# Tuning a minibinder against an EVE domain

The target is an EVE domain from Actinomycetota.

Target sequence: MTSWMVVTSADNYQRTIDLGFVKQGFKSRQRRRVMENMKPGDNLLYYVTAVQVFAATATITSEGFEEHELIWLSKPGEDYPWRVEVKADRVPAEEDWIPTHMHGPALEYMQKWPAKHWKLAFQGNLHQIPDADFATIRQALAGTKQIKIPANPAKKAKTEKTAVKKSAPKKKAAPVVKTVAAKKAVKKPSAKRS

Starting binder: SYDYDDEKKLKEAADFLFNVLEDYLDRYGEKLSEEERHEFFVEQLKLFQEVFGIEPAETEEELNEIVRKIVEYEEEEMRQ

Co-folded model of the target and the binder:
């Protein structure tokens, strides 16, 4: 059993709720973690960026799978293709979300990050965390009033597909590959991957 | 050790840099030129070196080689 932390915007977190909290997608670079390392029974902790809170816990209930239906939004070319089924565990209202400063500094996960750069611990869409850290946050969410999760997830997902426009997912690393070419001494990035 | 020629450290650097770049591009990315993206990438490489206690590249050639290796690891990871 492994514990994971997903880092999401408030808007994308609400999209997970509106979907019925039955599925979670991850950004394109997270392929190996989702497809090779996640297993049914693993824990999932939700961190919401900008407001800097721990918002929810869930259980992963499937192996990873590939899907491109537009549910979560990001820059053009990112459609969160690596997905798992989930079951909501503790999903309190926003007033009971836990600010990072209350438990963050004591987490084992935070020990490799210098205190003045603690925000770097939450860069990136997906992280593996110690099971003890997951348990600490899950316990802090205990006794909170749980929200009612919508019963009709498929209806909302279809509505959102039209609004996003299928801008054809692109490799998110492509801009950085051009950066290497700007070094002058290097040629275009190797085509062997793309 | 935090030597950039260490394969494990290069993979950690690639993971860190592309995650940070991805988050930055989510906020600002469609308005950035290729040069602006490069400058941001290099600045994040310096931050990675500072956070993990790794000596920065001393010459332009060293920097270019590190960047090339990091890009190769990212491209190899994305192929699957």

Every structure and binding outcome here is a computer prediction, not a measurement.

## The end of helix 1 and the binder's C-terminus

Does R27E+Q80K improve binding, or is it a liability? It improves predicted binding and becomes the parent, the design that further mutations build on. R27 has no stable partner, whereas E27 rests against target A174. Q80 only grazes target R31, while K80 makes a backbone hydrogen bond to it. The pose also shifts, bringing binder Y28 against target K178. Neither mutation can take the credit alone.

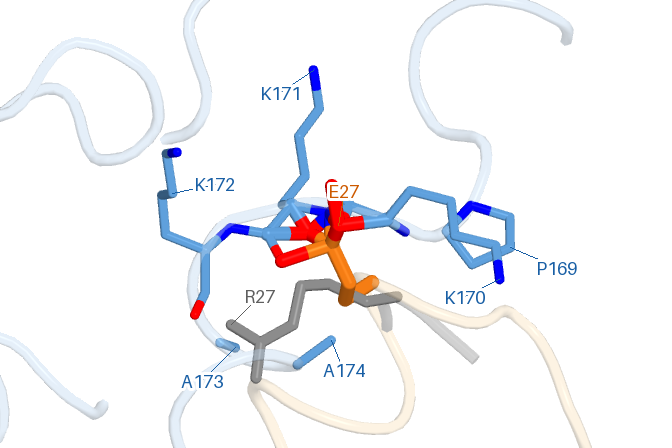
R27E near target K171, K172 and A174, with the old binder laid onto the new pose (old side chain gray, new one orange, target residues blue). Only one of the repeated predictions is pictured each time, with dashes for its possible hydrogen bonds; some don't hold up in repeat predictions, and the text doesn't count them.

Is E22Q+E27D likely to hurt the interaction? Yes, it is predicted to hurt badly, so the parent stays. E22 lies against target K27 and E27 against target A174, but the variant cannot be placed reliably. Either the lost charge at 22 or the shorter reach at 27 could be responsible.

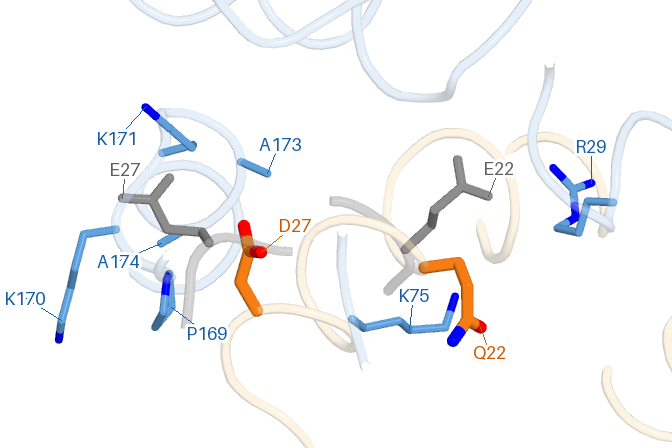
E22Q+E27D laid onto the parent's pose, near target R29, K75 and A174.

## Charged and polar contacts on helices 1 and 2

Is D15R expected to increase affinity? No, a large decrease is expected. D15 forms salt bridges with target R29 and R33, and with arginine there, no convincing complex emerges. Placing a positive charge beside those arginines probably turns attraction into repulsion.

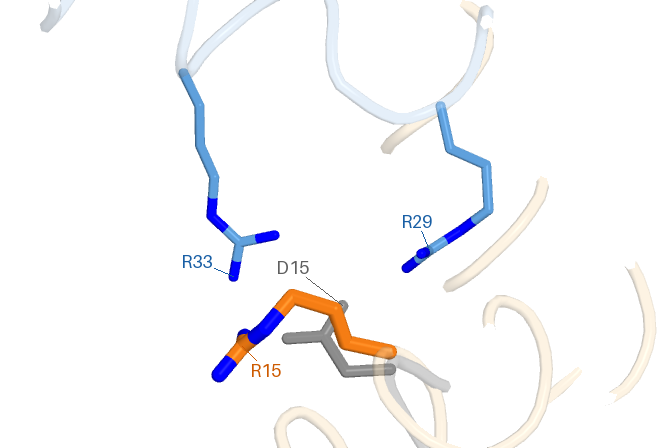
D15R laid onto the parent's pose, beside target R29 and R33.

What happens to binding with E50D? Predicted binding drops sharply. E50, on helix 2, forms a salt bridge with target R193, while the variant has no dependable pose. Aspartate keeps the charge but is one carbon shorter, so reach may matter here.

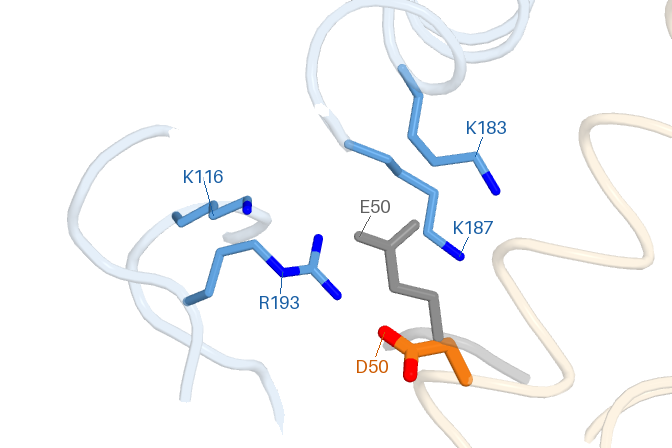
E50D laid onto the parent's pose, near target K116, K187 and R193.

Would Q44A disrupt binding? Yes, modelled binding is severely disrupted. Q44 only brushes target V177, yet the alanine variant finds no clear way to dock. So faint a contact does not explain the loss.

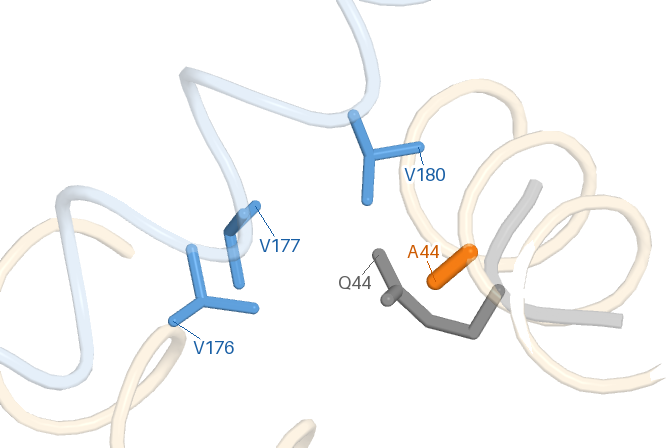
Q44A laid onto the parent's pose, near target V176, V177 and V180.

## Along helix 1

Does F16L+D23F give better affinity than the parent has? No, predicted affinity is far poorer. F16 nestles against target W113 and L120, while D23 meets target Q123 and hydrogen-bonds to the backbone of G124. The variant's placement is uncertain. Leucine gives up an aromatic ring and phenylalanine cannot make that hydrogen bond, but this step does not separate their effects.

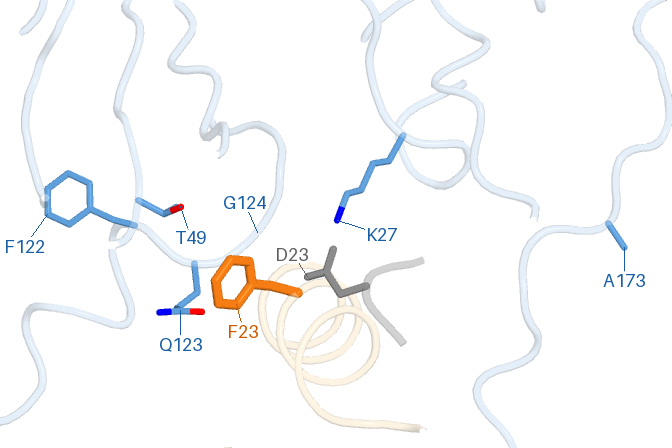
D23F beside target K27, F122, Q123 and G124.

Is N19D an improvement or a liability? It is a serious predicted liability. N19 hydrogen-bonds to target R29 and sits against G124, whereas D19 leaves no trustworthy pose. An acid near arginine looks attractive, but this spot may need a neutral amide, which can donate hydrogen bonds as well as accept them.

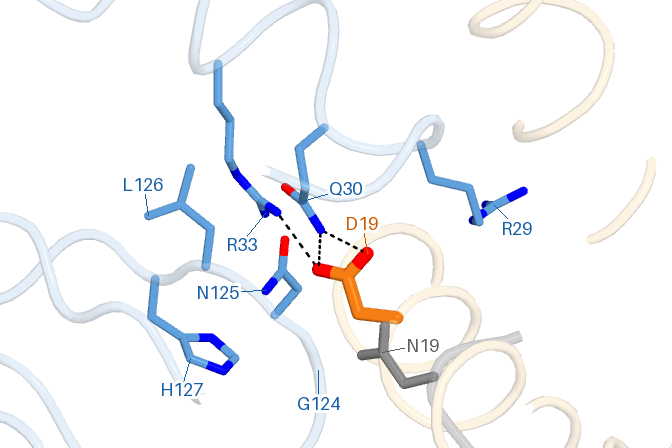
N19D among target R29, Q30, G124 and N125.

Is L25M+Y28Q likely to harm the interaction? No, it is predicted to help, and this becomes the parent. L25 skims target K75, while the longer, more flexible M25 settles against it. Y28 leans on and hydrogen-bonds to target K178, but Q28 has no lasting partner. The pose shifts, and binder E22 leaves target K27. The fuller contact at 25 may contribute, though neither mutation is tested alone.

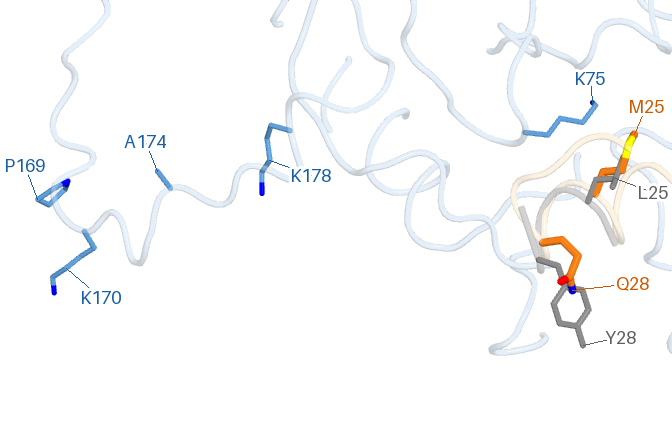
L25M+Y28Q with target K75, A174 and K178.

Should we expect E22W to raise affinity? No, a steep fall is expected. E22 now lies along target R29, close to the like-charged target E78. Removing that acid might seem useful, but the tryptophan variant has no credible bound arrangement, perhaps because its rings are too bulky.

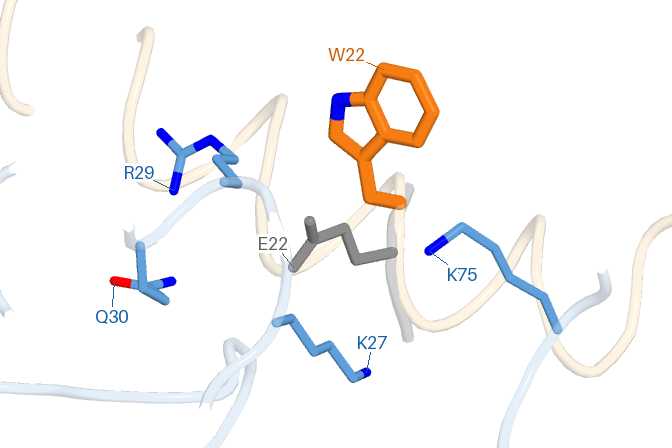
E22W laid onto the parent's pose, near target K27, R29 and K75.

What does D23E+E27K do to binding? Computed binding decreases. D23 contacts target Q123 and hydrogen-bonds to the G124 backbone, while E23 keeps only a glancing touch on Q123. K27 on the binder loses E27's faint contacts with target K192 and S194. The pose moves, returning binder E22 to target K27. The longer acid at 23 may fit poorly, although the charge reversal could also matter.

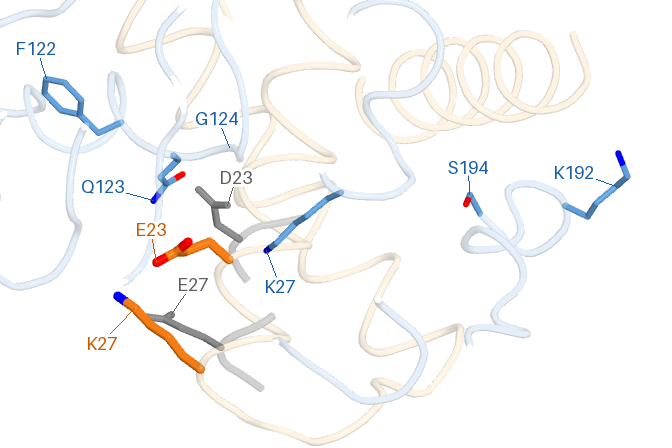
D23E+E27K with target Q123, G124, K192 and S194.

## Around target R32, Q123 and R29

Would E77Y disrupt binding? Yes, it is predicted to weaken it. On helix 3, E77 forms a salt bridge with target R32, whereas Y77 simply rests against that arginine. In the shifted pose, binder V20 meets target Q123, D23 pairs with target K27, and K11 moves away from the like-charged target R33. The lost salt bridge apparently outweighs these gains.

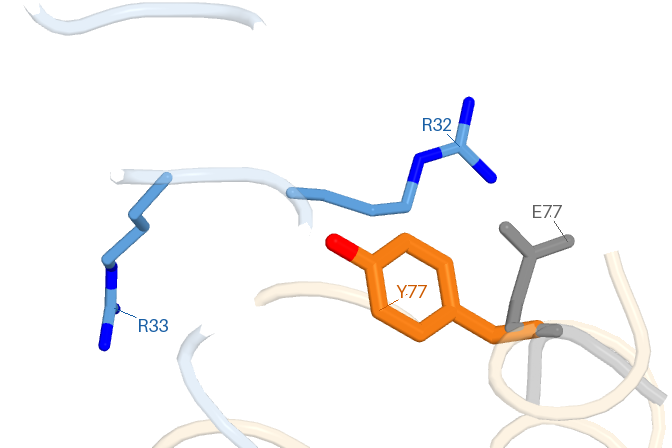
E77Y beside target R32 and R33, with the old binder laid onto the new pose.

Does V20A beat the parent's affinity? Yes, predicted affinity is better, and the mutation is carried forward. Both valine and alanine only graze target Q123, so the contacts do not explain the gain. Alanine's greater preference for helices is one possible reason.

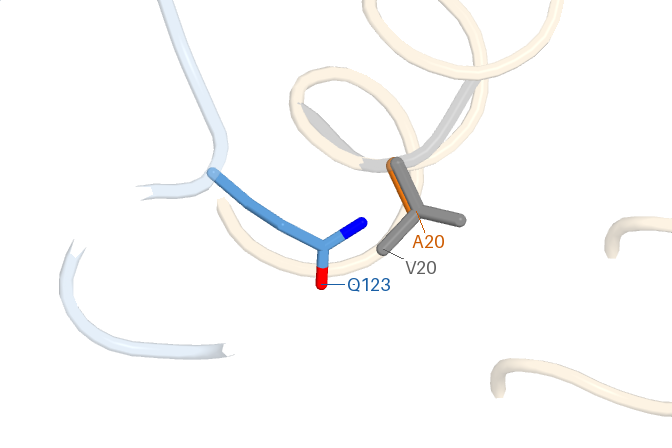
V20A next to target Q123.

Does A14I+F18D improve binding, or is it a liability? It is a predicted liability. I14 loses A14's backbone hydrogen bond to target R29, and D18 trades F18's packing against that arginine for a salt bridge. As the pose shifts, binder E22 hydrogen-bonds to the target's N125 backbone and K11 leaves target R33, but E74 and E77 lose their salt bridges to target R29 and R32. The new charge pair may cost more than it brings, though I14 could share the blame.

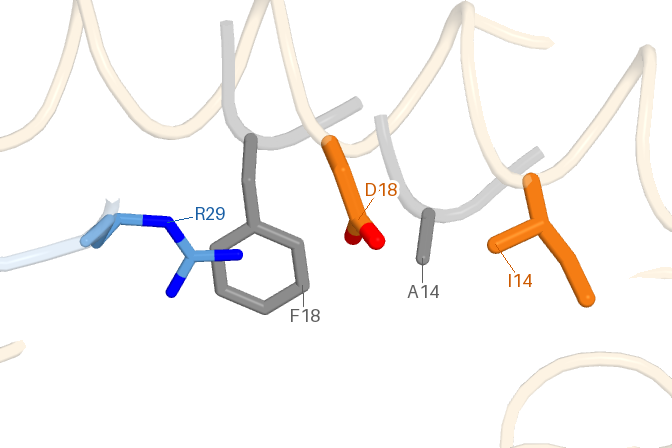
A14I+F18D around target R29.

## The closing turns of helix 1, and helix 3

Is M25E likely to hurt the interaction? No, it is expected to help, and it becomes the parent. M25 lies against target K75, and E25 forms a salt bridge with it in a shifted pose. A complementary charge seems to suit this lysine better than nonpolar contact alone.

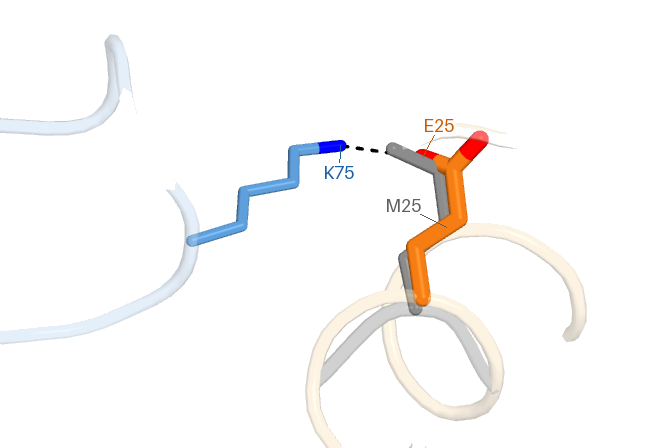
M25E beside target K75, with the old binder laid onto the new pose.

Is Y24E expected to increase affinity? No, little change is expected, so Y24 stays. The tyrosine lightly touches target K184, A185 and K187, while E24 has no consistent contact. Those touches probably contribute little.

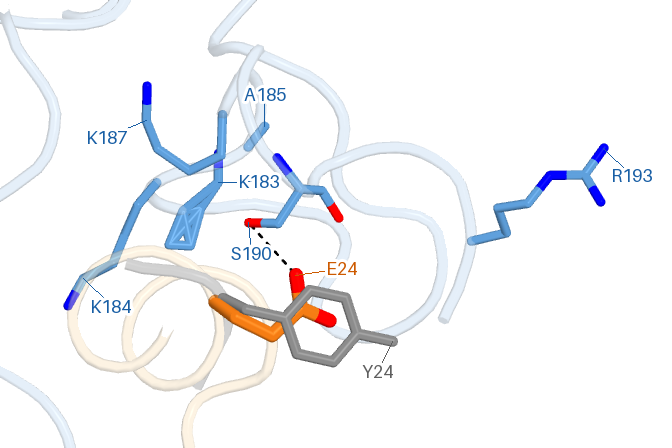
Y24E near target K184, A185 and K187.

What happens to binding with E27I+E74D? Predicted binding stays about level, and the parent is kept. I27 loses E27's slight contact with target V177 and V180, while D74 preserves E74's salt bridge to target R29. The pose shifts: binder E22 trades target R29 for a hydrogen bond to the N125 backbone, and D15 loses its salt bridges to target R29 and R33. The contacts do not show why these losses cost so little.

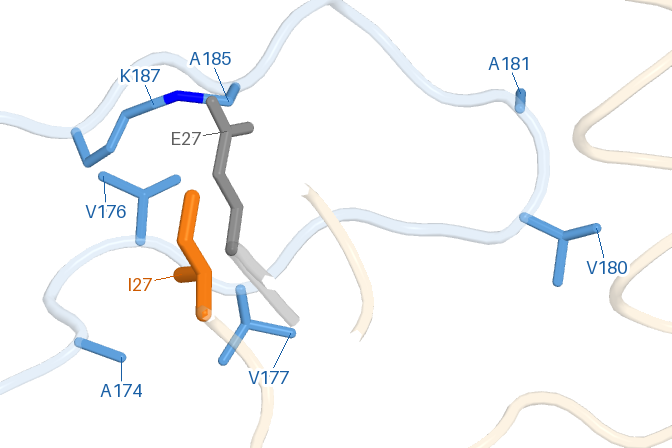
E27I near target A174, V177 and V180.

## The whole interface

The best design in the series carries V20A+L25E+R27E+Y28Q+Q80K. Its predicted binding is far better than the starting binder's, and its interface is modelled with confidence.

Final binder: SYDYDDEKKLKEAADFLFNALEDYEDEQGEKLSEEERHEFFVEQLKLFQEVFGIEPAETEEELNEIVRKIVEYEEEEMRK

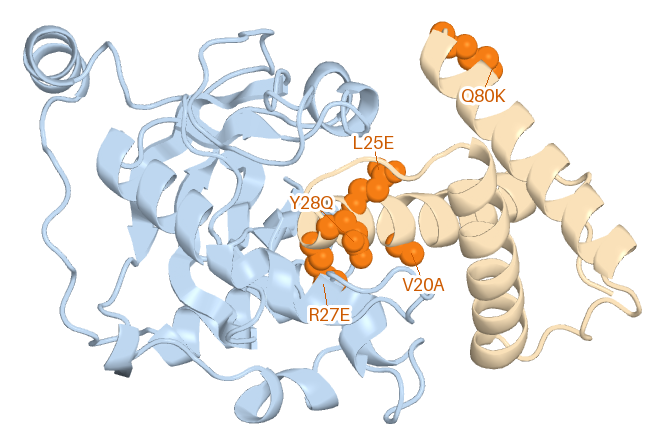
The final complex, with the target pale blue, the binder pale orange and side chains that differ from the start as orange spheres.

The predictions favor a binder that offers acids to the target's basic residues. Binder D15 pairs with target R29 and R33, E25 with K75, D26 with K27, E74 with R29, and E77 with R32. Single mutations support an acid at 15, 25 and 77. At 15, avoiding a positive charge may matter more than the salt bridges themselves, since one variant loses them at little cost.

Nonpolar contacts complete the modelled interface. Binder F16, L47, V51 and F52 cover the target patch of W113, P114, H117 and L120, while binder F18 and M78 lie against target R29. None is mutated alone, so their individual worth is uncertain. Near target Q123 and G124, the predictions favor asparagine at 19, a small alanine at 20 and, on evidence from paired mutations, aspartate at 23.

They disfavor arginine at 15, tryptophan at 22, tyrosine at 77, and shortening Q44 or E50. Nor do they reward negative charge everywhere: an added acid is predicted to help at 25, do little at 24 and hurt badly at 19.